Student: What is the target, and where does the binder sit?

Tutor: The target is the antirestriction protein KlcA from Escherichia coli. The site is a mostly helical surface that mixes nonpolar and charged side chains.

Student: The target sequence is: MNTQDQPVTASLVAEAQRLDFLPTYFGPRLMMRGEALVYAWLRRLCERYNGAYWHYYTLSDGGFYLAPDLAERLEIEVDGNGFRGELSADAAGIVATLFALGQLAAEIAGTDAADALIDRYHFLRGFAAGHPEAAAIYRAID

The starting minibinder, 63 residues long, is: DEEEEEELEELLAEVIEYMKRHIKFPESLSAEKQYKLILALFKKLFPEEDVEEELKKAWEKIK

Backbone model:
Amino acid sequence: MNTQDQPVTASLVAEAQRLDFLPTYFGPRLMMRGEALVYAWLRRLCERYNGAYWHYYTLSDGGFYLAPDLAERLEIEVDGNGFRGELSADAAGIVATLFALGQLAAEIAGTDAADALIDRYHFLRGFAAGHPEAAAIYRAID
Amino acid sequence: DEEEEEELEELLAEVIEYMKRHIKFPESLSAEKQYKLILALFKKLFPEEDVEEELKKAWEKIK
Repeated sequence: MNTQDQPVTASLVAEAQRLDFLPTYFGPRLMMRGEALVYAWLRRLCERYNGAYWHYYTLSDGGFYLAPDLAERLEIEVDGNGFRGELSADAAGIVATLFALGQLAAEIAGTDAADALIDRYHFLRGFAAGHPEAAAIYRAID
Repeated sequence: DEEEEEELEELLAEVIEYMKRHIKFPESLSAEKQYKLILALFKKLFPEEDVEEELKKAWEKIK
């Protein structure tokens, strides 16, 4: 339970503000690879996923994530840790974003940009602790 | 050098397509006027990037 802080909240980015989202969190040099990695991770984790419109979310502490606009729950399989389970599209988006951030940060390790991505990773991971599907999310990213 | 310049131009082409996904151009705008809007917006989003010539080359490839 947070004793001093308001809970971290997620805000859906309105259509008019979407242009600024990827530049804000990834910068011009990484934004296209960053977005592509998020999409590629969901495709890797969810065999039946075949594309969707994606929502952008900002977190009140400086984190962010992307999530597909899908109503059905998604079967997520993580080969590295053996996780298999169903997640909402929102939770699956959080998982895909965490994997993408971790991968991109590792690819550019030692740079100021990597440090920024690591900060975004930790903000999102912290947000996930309060998510209704937190247990499944944390098992998926373990 | 030439590899780095080509990689930058390819990256900038992708950024232009990203911007076009989020910008609603009037259908009647000429390609030149579309580029002027793209350039103005790019400078607003990335004021510290000095890549105007590369951006123009990328635009010419994809227009």

What should I know before following the substitutions?

Tutor: All structures and binding outcomes here are computed predictions, not laboratory measurements. The target offers nonpolar Leu19, Leu22, Pro23, Pro28, Met31 and Met32, alongside Arg18, Asp20, Arg29, Glu35 and Tyr56. Each candidate is built on and compared with the best design so far, called the template.

Student: The first candidate is L11F/Y18W/H22P, in the binder's first helix. Leu11 touches target Arg29, and His22 touches target Arg18 and Leu19. Tyr18 hydrogen-bonds to the backbone of that pair and lies across the nonpolar patch. What happens?

Tutor: Predicted affinity decreases. No reliable bound arrangement emerges, so there are no new contacts to inspect. Proline may disturb the helix, but its effect cannot be separated from the others.

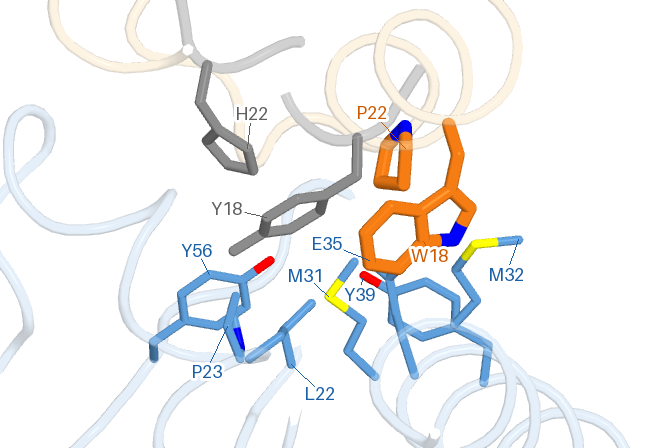
Y18W and H22P are shown near target Met31, Met32 and Tyr56, with old side chains gray, new ones orange and target residues blue. Throughout, dashed lines are the polar contacts of just the one model drawn; the text counts only contacts that most of the models share.

Student: What about Y18W/H22Y/F46W? It replaces Tyr18 and His22 again, plus the binder's loop residue Phe46, which rests against target Pro23 and Pro28.

Tutor: This candidate is inferior by the score, and its placement is uncertain. Three larger rings may be more than the interface can accommodate.

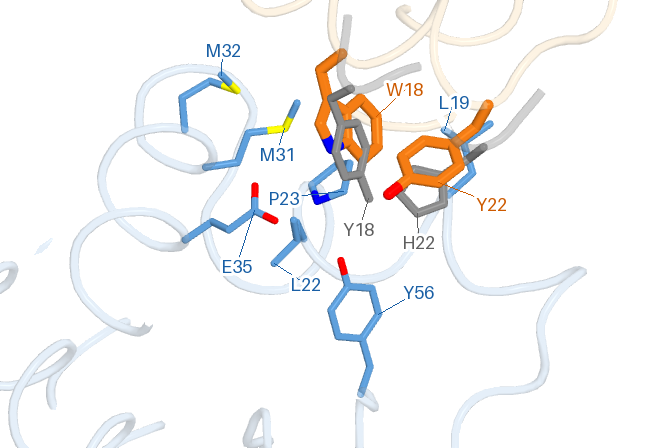
Y18W and H22Y appear with target Leu19, Met32, Glu35 and Tyr56.

Student: In L11I/M19V, the outgoing Leu11 contacts target Arg29, and Met19 contacts target Leu19. How does it fare?

Tutor: Predicted affinity is essentially unchanged, so the template stays. Ile11 only grazes target Pro28 and Arg29, while Val19 still meets Leu19. Binder His22 trades its Leu19 contact for a hydrogen bond to target Tyr56. These small shifts may cancel out.

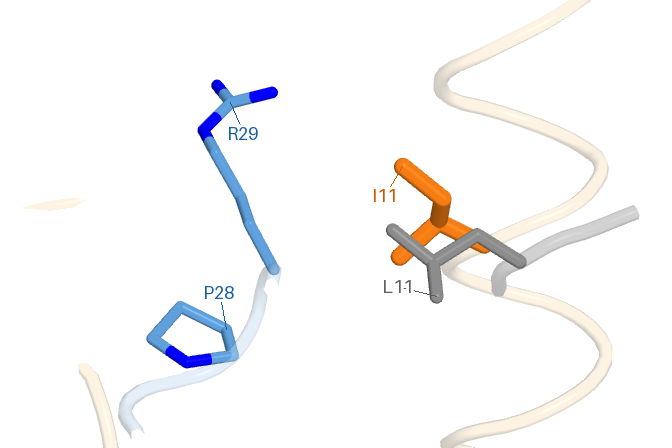
L11I is drawn beside target Pro28 and Arg29.

Student: F46Y adds a hydroxyl to the ring lying against target Pro23 and Pro28. Does that matter?

Tutor: It is predicted to impair binding, and the binder has no dependable position. A plausible reason is that the hydroxyl must shed water near the prolines without finding a hydrogen-bond partner.

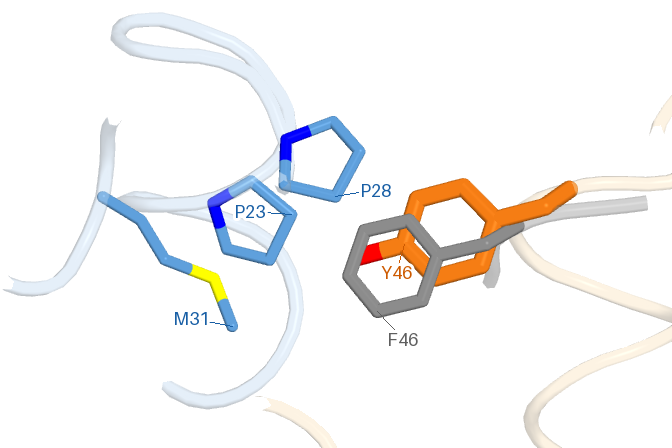
F46Y is shown with target Pro23, Pro28 and Met31.

Student: And L45R, in the second helix, where Leu45 touches target Leu19 and Asp20?

Tutor: Predicted affinity decreases, with no trustworthy picture of the complex. Although Asp20 offers an opposite charge, arginine probably suits the neighboring nonpolar surface poorly.

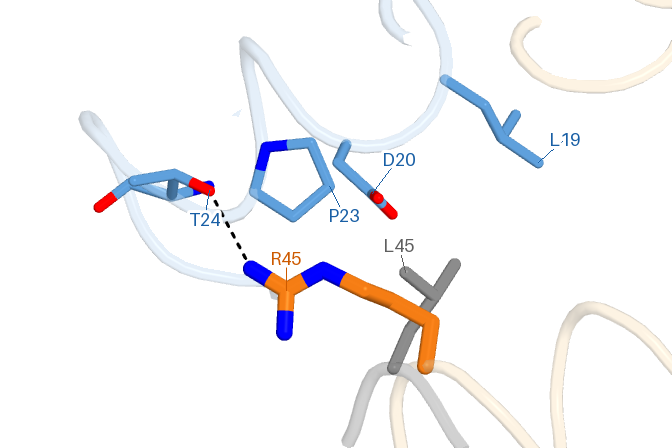
L45R appears near target Leu19, Asp20 and Pro23.

Student: Next is L11F/H22F. Leu11 sits against target Arg29, and His22 against target Arg18 and Leu19.

Tutor: This candidate is far superior by the score and becomes the template. Phe11 meets target Met32, and Phe22 lies against Arg18 and Leu19. Binder Lys44 gains a salt bridge to target Asp20, although Tyr18 loses its bond to Arg18, and both Tyr18 and Met19 ease away from target Leu19. The phenyl rings probably cover nonpolar surface better, but neither can be credited alone.

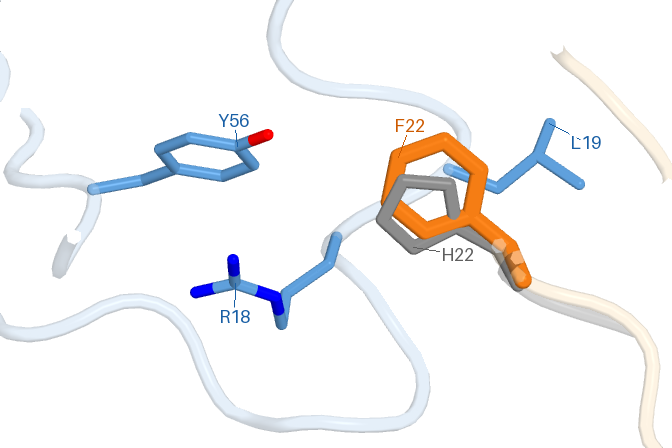
H22F is drawn with target Arg18, Leu19 and Tyr56.

Student: How about V15A/Y18W? Val15 brushes target Met31 and Met32. Tyr18 bonds to the target's Leu19 backbone and contacts Leu22, Pro23 and both methionines.

Tutor: Predicted affinity decreases sharply. Trp18 covers the patch and hydrogen-bonds to target Glu35, but the backbone bond is gone, and binder Phe22 leaves target Arg18. Ala15 hardly reaches Met32. Tyrosine's shape and hydroxyl may fit better, though trimming Val15 could also contribute.

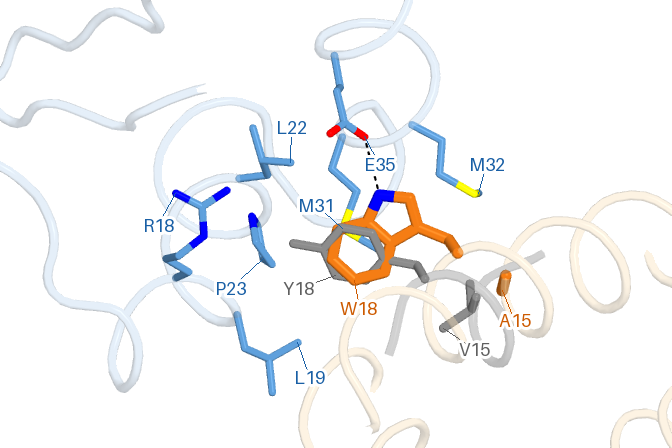
Y18W and V15A appear among target Leu19, Met31, Met32 and Glu35.

Student: F11Y/K44N changes the ring on target Met32 and the lysine paired with target Asp20. What follows?

Tutor: The pair is predicted to impair binding greatly. Tyr11 hydrogen-bonds to the target backbone at Pro28, Arg29, Met31 and Met32, but Asn44 makes no lasting contact, and binder Leu45 leaves target Pro23. The new bonds may not repay the loss of a salt bridge and the cost of taking a hydroxyl out of water.

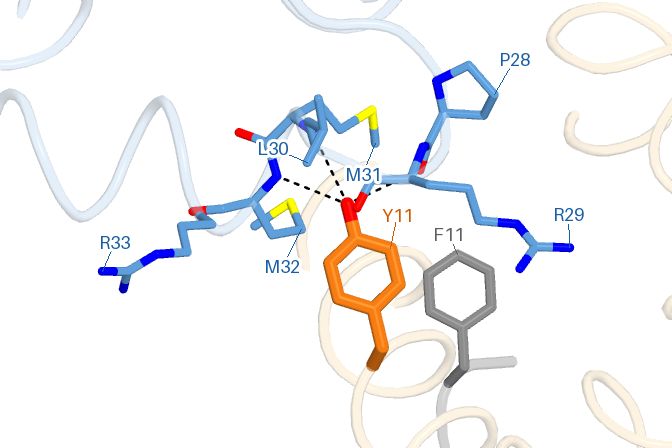
F11Y is shown beside target Pro28, Arg29, Met31 and Met32.

Student: What does L45F do? In this template, Leu45 rests on target Pro23.

Tutor: Predicted affinity increases, and this becomes the template. Phe45 spans target Leu19, Pro23 and Pro28. This lone substitution earns the credit, probably because a broad ring bridges nonpolar surface that leucine only partly covers.

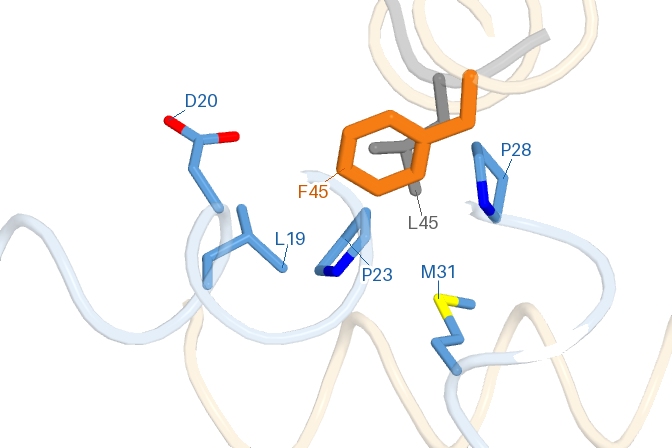
L45F is drawn with target Leu19, Pro23 and Pro28.

Student: M19I/I23V/L41N centers on target Leu19. Binder Met19 and the loop's Ile23 skim it, while Leu41 in the second helix presses against it.

Tutor: The combination is superior by the score and is carried forward. All three new residues touch Leu19 only lightly, so the contacts do not explain the gain.

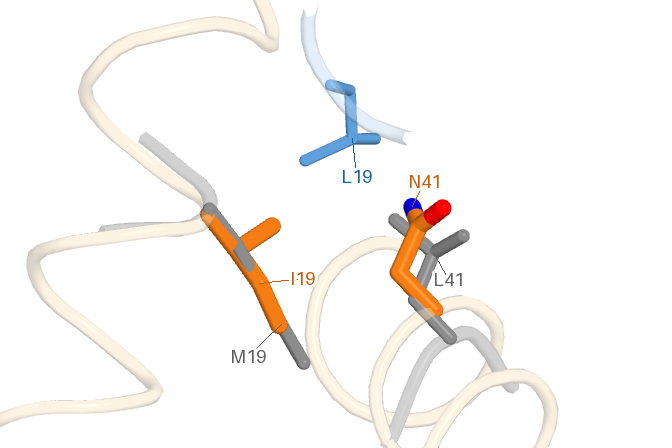
L41N and M19I appear around target Leu19.

Student: Then comes Y18W/F22K/F45L. Tyr18 holds the target's Leu19 backbone and nonpolar patch, Phe22 contacts Arg18 and Leu19, and Phe45 covers Leu19 and both prolines.

Tutor: There is a large decrease in predicted affinity. Trp18 hydrogen-bonds to target Glu35 and Lys22 forms a salt bridge with it, while binder Arg21 loses its own. Leu45 reaches target Pro23 and Met31. Undoing the favorable L45F probably contributes, and a new bridge from binder Lys24 to target Glu15 does not rescue the candidate.

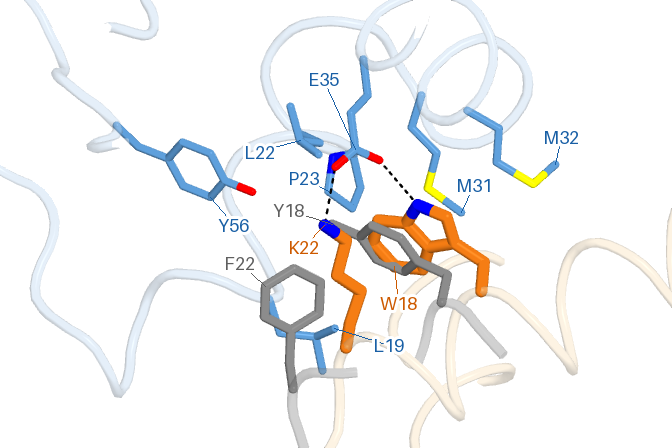
Y18W and F22K are shown with target Leu19, Met32 and Glu35.

Student: N41L restores leucine where Asn41 just brushes target Leu19. What is the result?

Tutor: The two are about level by the score, so the template keeps Asn41. Leu41 regains fuller contact with Leu19, and binder Phe22 reaches target Tyr56. Close packing at position 41 seems dispensable here.

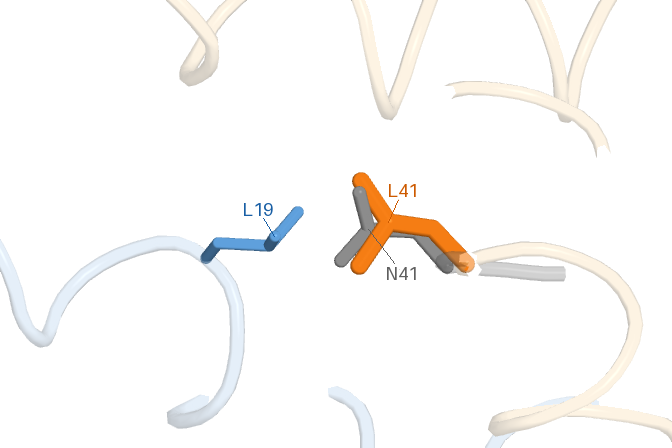
N41L is drawn next to target Leu19.

Student: And E14I/F46M/E49Q? Glu14 lies against target Met32. In the binder's loop, Phe46 contacts target Pro28 and Arg29, and Glu49 forms a salt bridge with Arg29.

Tutor: That candidate is far inferior by the score. Ile14 grazes target Met31 and Met32, and neither Met46 nor Gln49 keeps a stable contact. Binder Lys44 also loses target Asp20. Releasing the loop may loosen the wider interface, though the individual effects are unresolved.

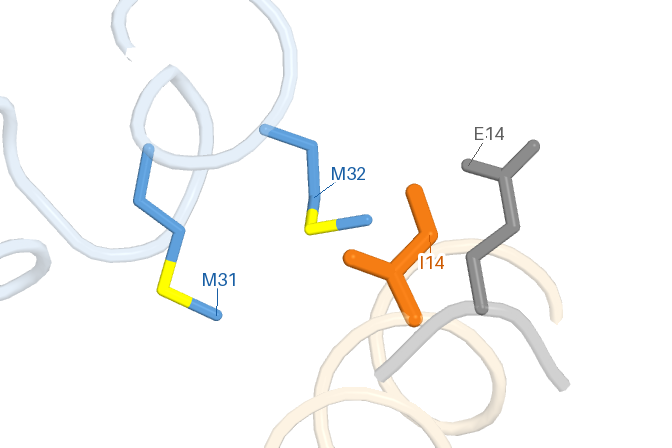
E14I appears beside target Met31 and Met32.

Student: Consider F22H/L37I/F45Y. Phe22 touches target Arg18 and Leu19, Leu37 in the second helix has no regular target partner, and Phe45 spans Leu19 and the prolines.

Tutor: Together they are predicted to impair binding severely. His22 contacts target Arg18, Leu19 and Tyr56, while Ile37 stays uninvolved. Tyr45 keeps the prolines and hydrogen-bonds to target Asp20 and the Leu19 backbone, but binder Tyr18 loses Met32. More polar rings may suit these positions less well, even when they find partners.

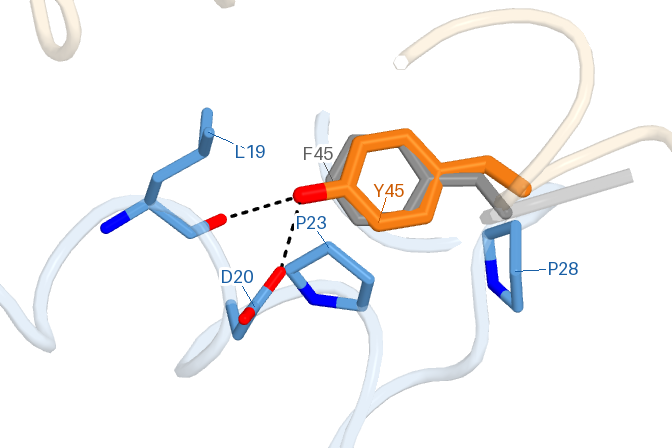
F45Y is shown with target Leu19, Asp20, Pro23 and Pro28.

Student: F22Y/F45L/E49W replaces those same two rings on target Leu19, plus the glutamate paired with target Arg29. How does it compare?

Tutor: Predicted affinity decreases. Tyr22 adds a hydrogen bond to target Tyr56, but Leu45 retains only Pro23, and Trp49 leans on Arg29 without pairing charges. Binder Lys44 loses its bridge, and Tyr18 loses target Leu22 and Met32. Reduced coverage and lost salt bridges probably outweigh the added bond.

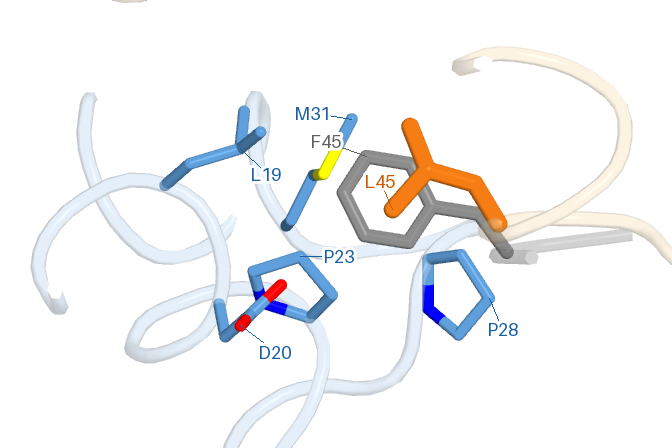
F45L is drawn near target Leu19, Pro23 and Pro28.

Student: Which design is best overall?

Tutor: The template carrying L11F/M19I/H22F/I23V/L41N/L45F. It is far superior to the start by the score, and its interface is predicted with confidence. Its sequence is: DEEEEEELEEFLAEVIEYIKRFVKFPESLSAEKQYKLILANFKKFFPEEDVEEELKKAWEKIK

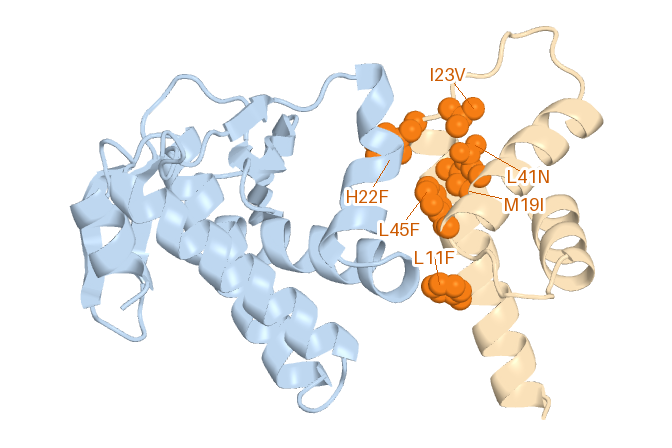
The whole final complex shows the target in pale blue and the binder in pale orange, with side chains that differ from the start as orange spheres.

Student: So what does this target want from a binder?

Tutor: The predictions favor aromatic rings over the nonpolar patch. Binder Tyr18 covers its middle and bonds to the target's Leu19 backbone. Phenylalanine is favored at binder position 11 against target Met32, at 22 against Arg18 and Leu19, at 45 across Leu19, Pro23 and Pro28, and at 46 against Pro28 and Arg29. The evidence is clearest at 45 and 46, where single substitutions isolate the effect.

Around the rings, the favored design pairs binder Arg21, Lys44 and Glu49 with target Glu35, Asp20 and Arg29, respectively, and rests Glu14 on target Met32. Binder positions 19 and 41 appear more tolerant.

The predictions disfavor arginine at 45 and tyrosine at 46. Judging only from combined substitutions, they also discourage tryptophan at 18, polar replacements for the other phenylalanines, proline at 22 and removal of the salt bridges. They tend to favor keeping nonpolar coverage and charge pairs over adding hydrogen bonds.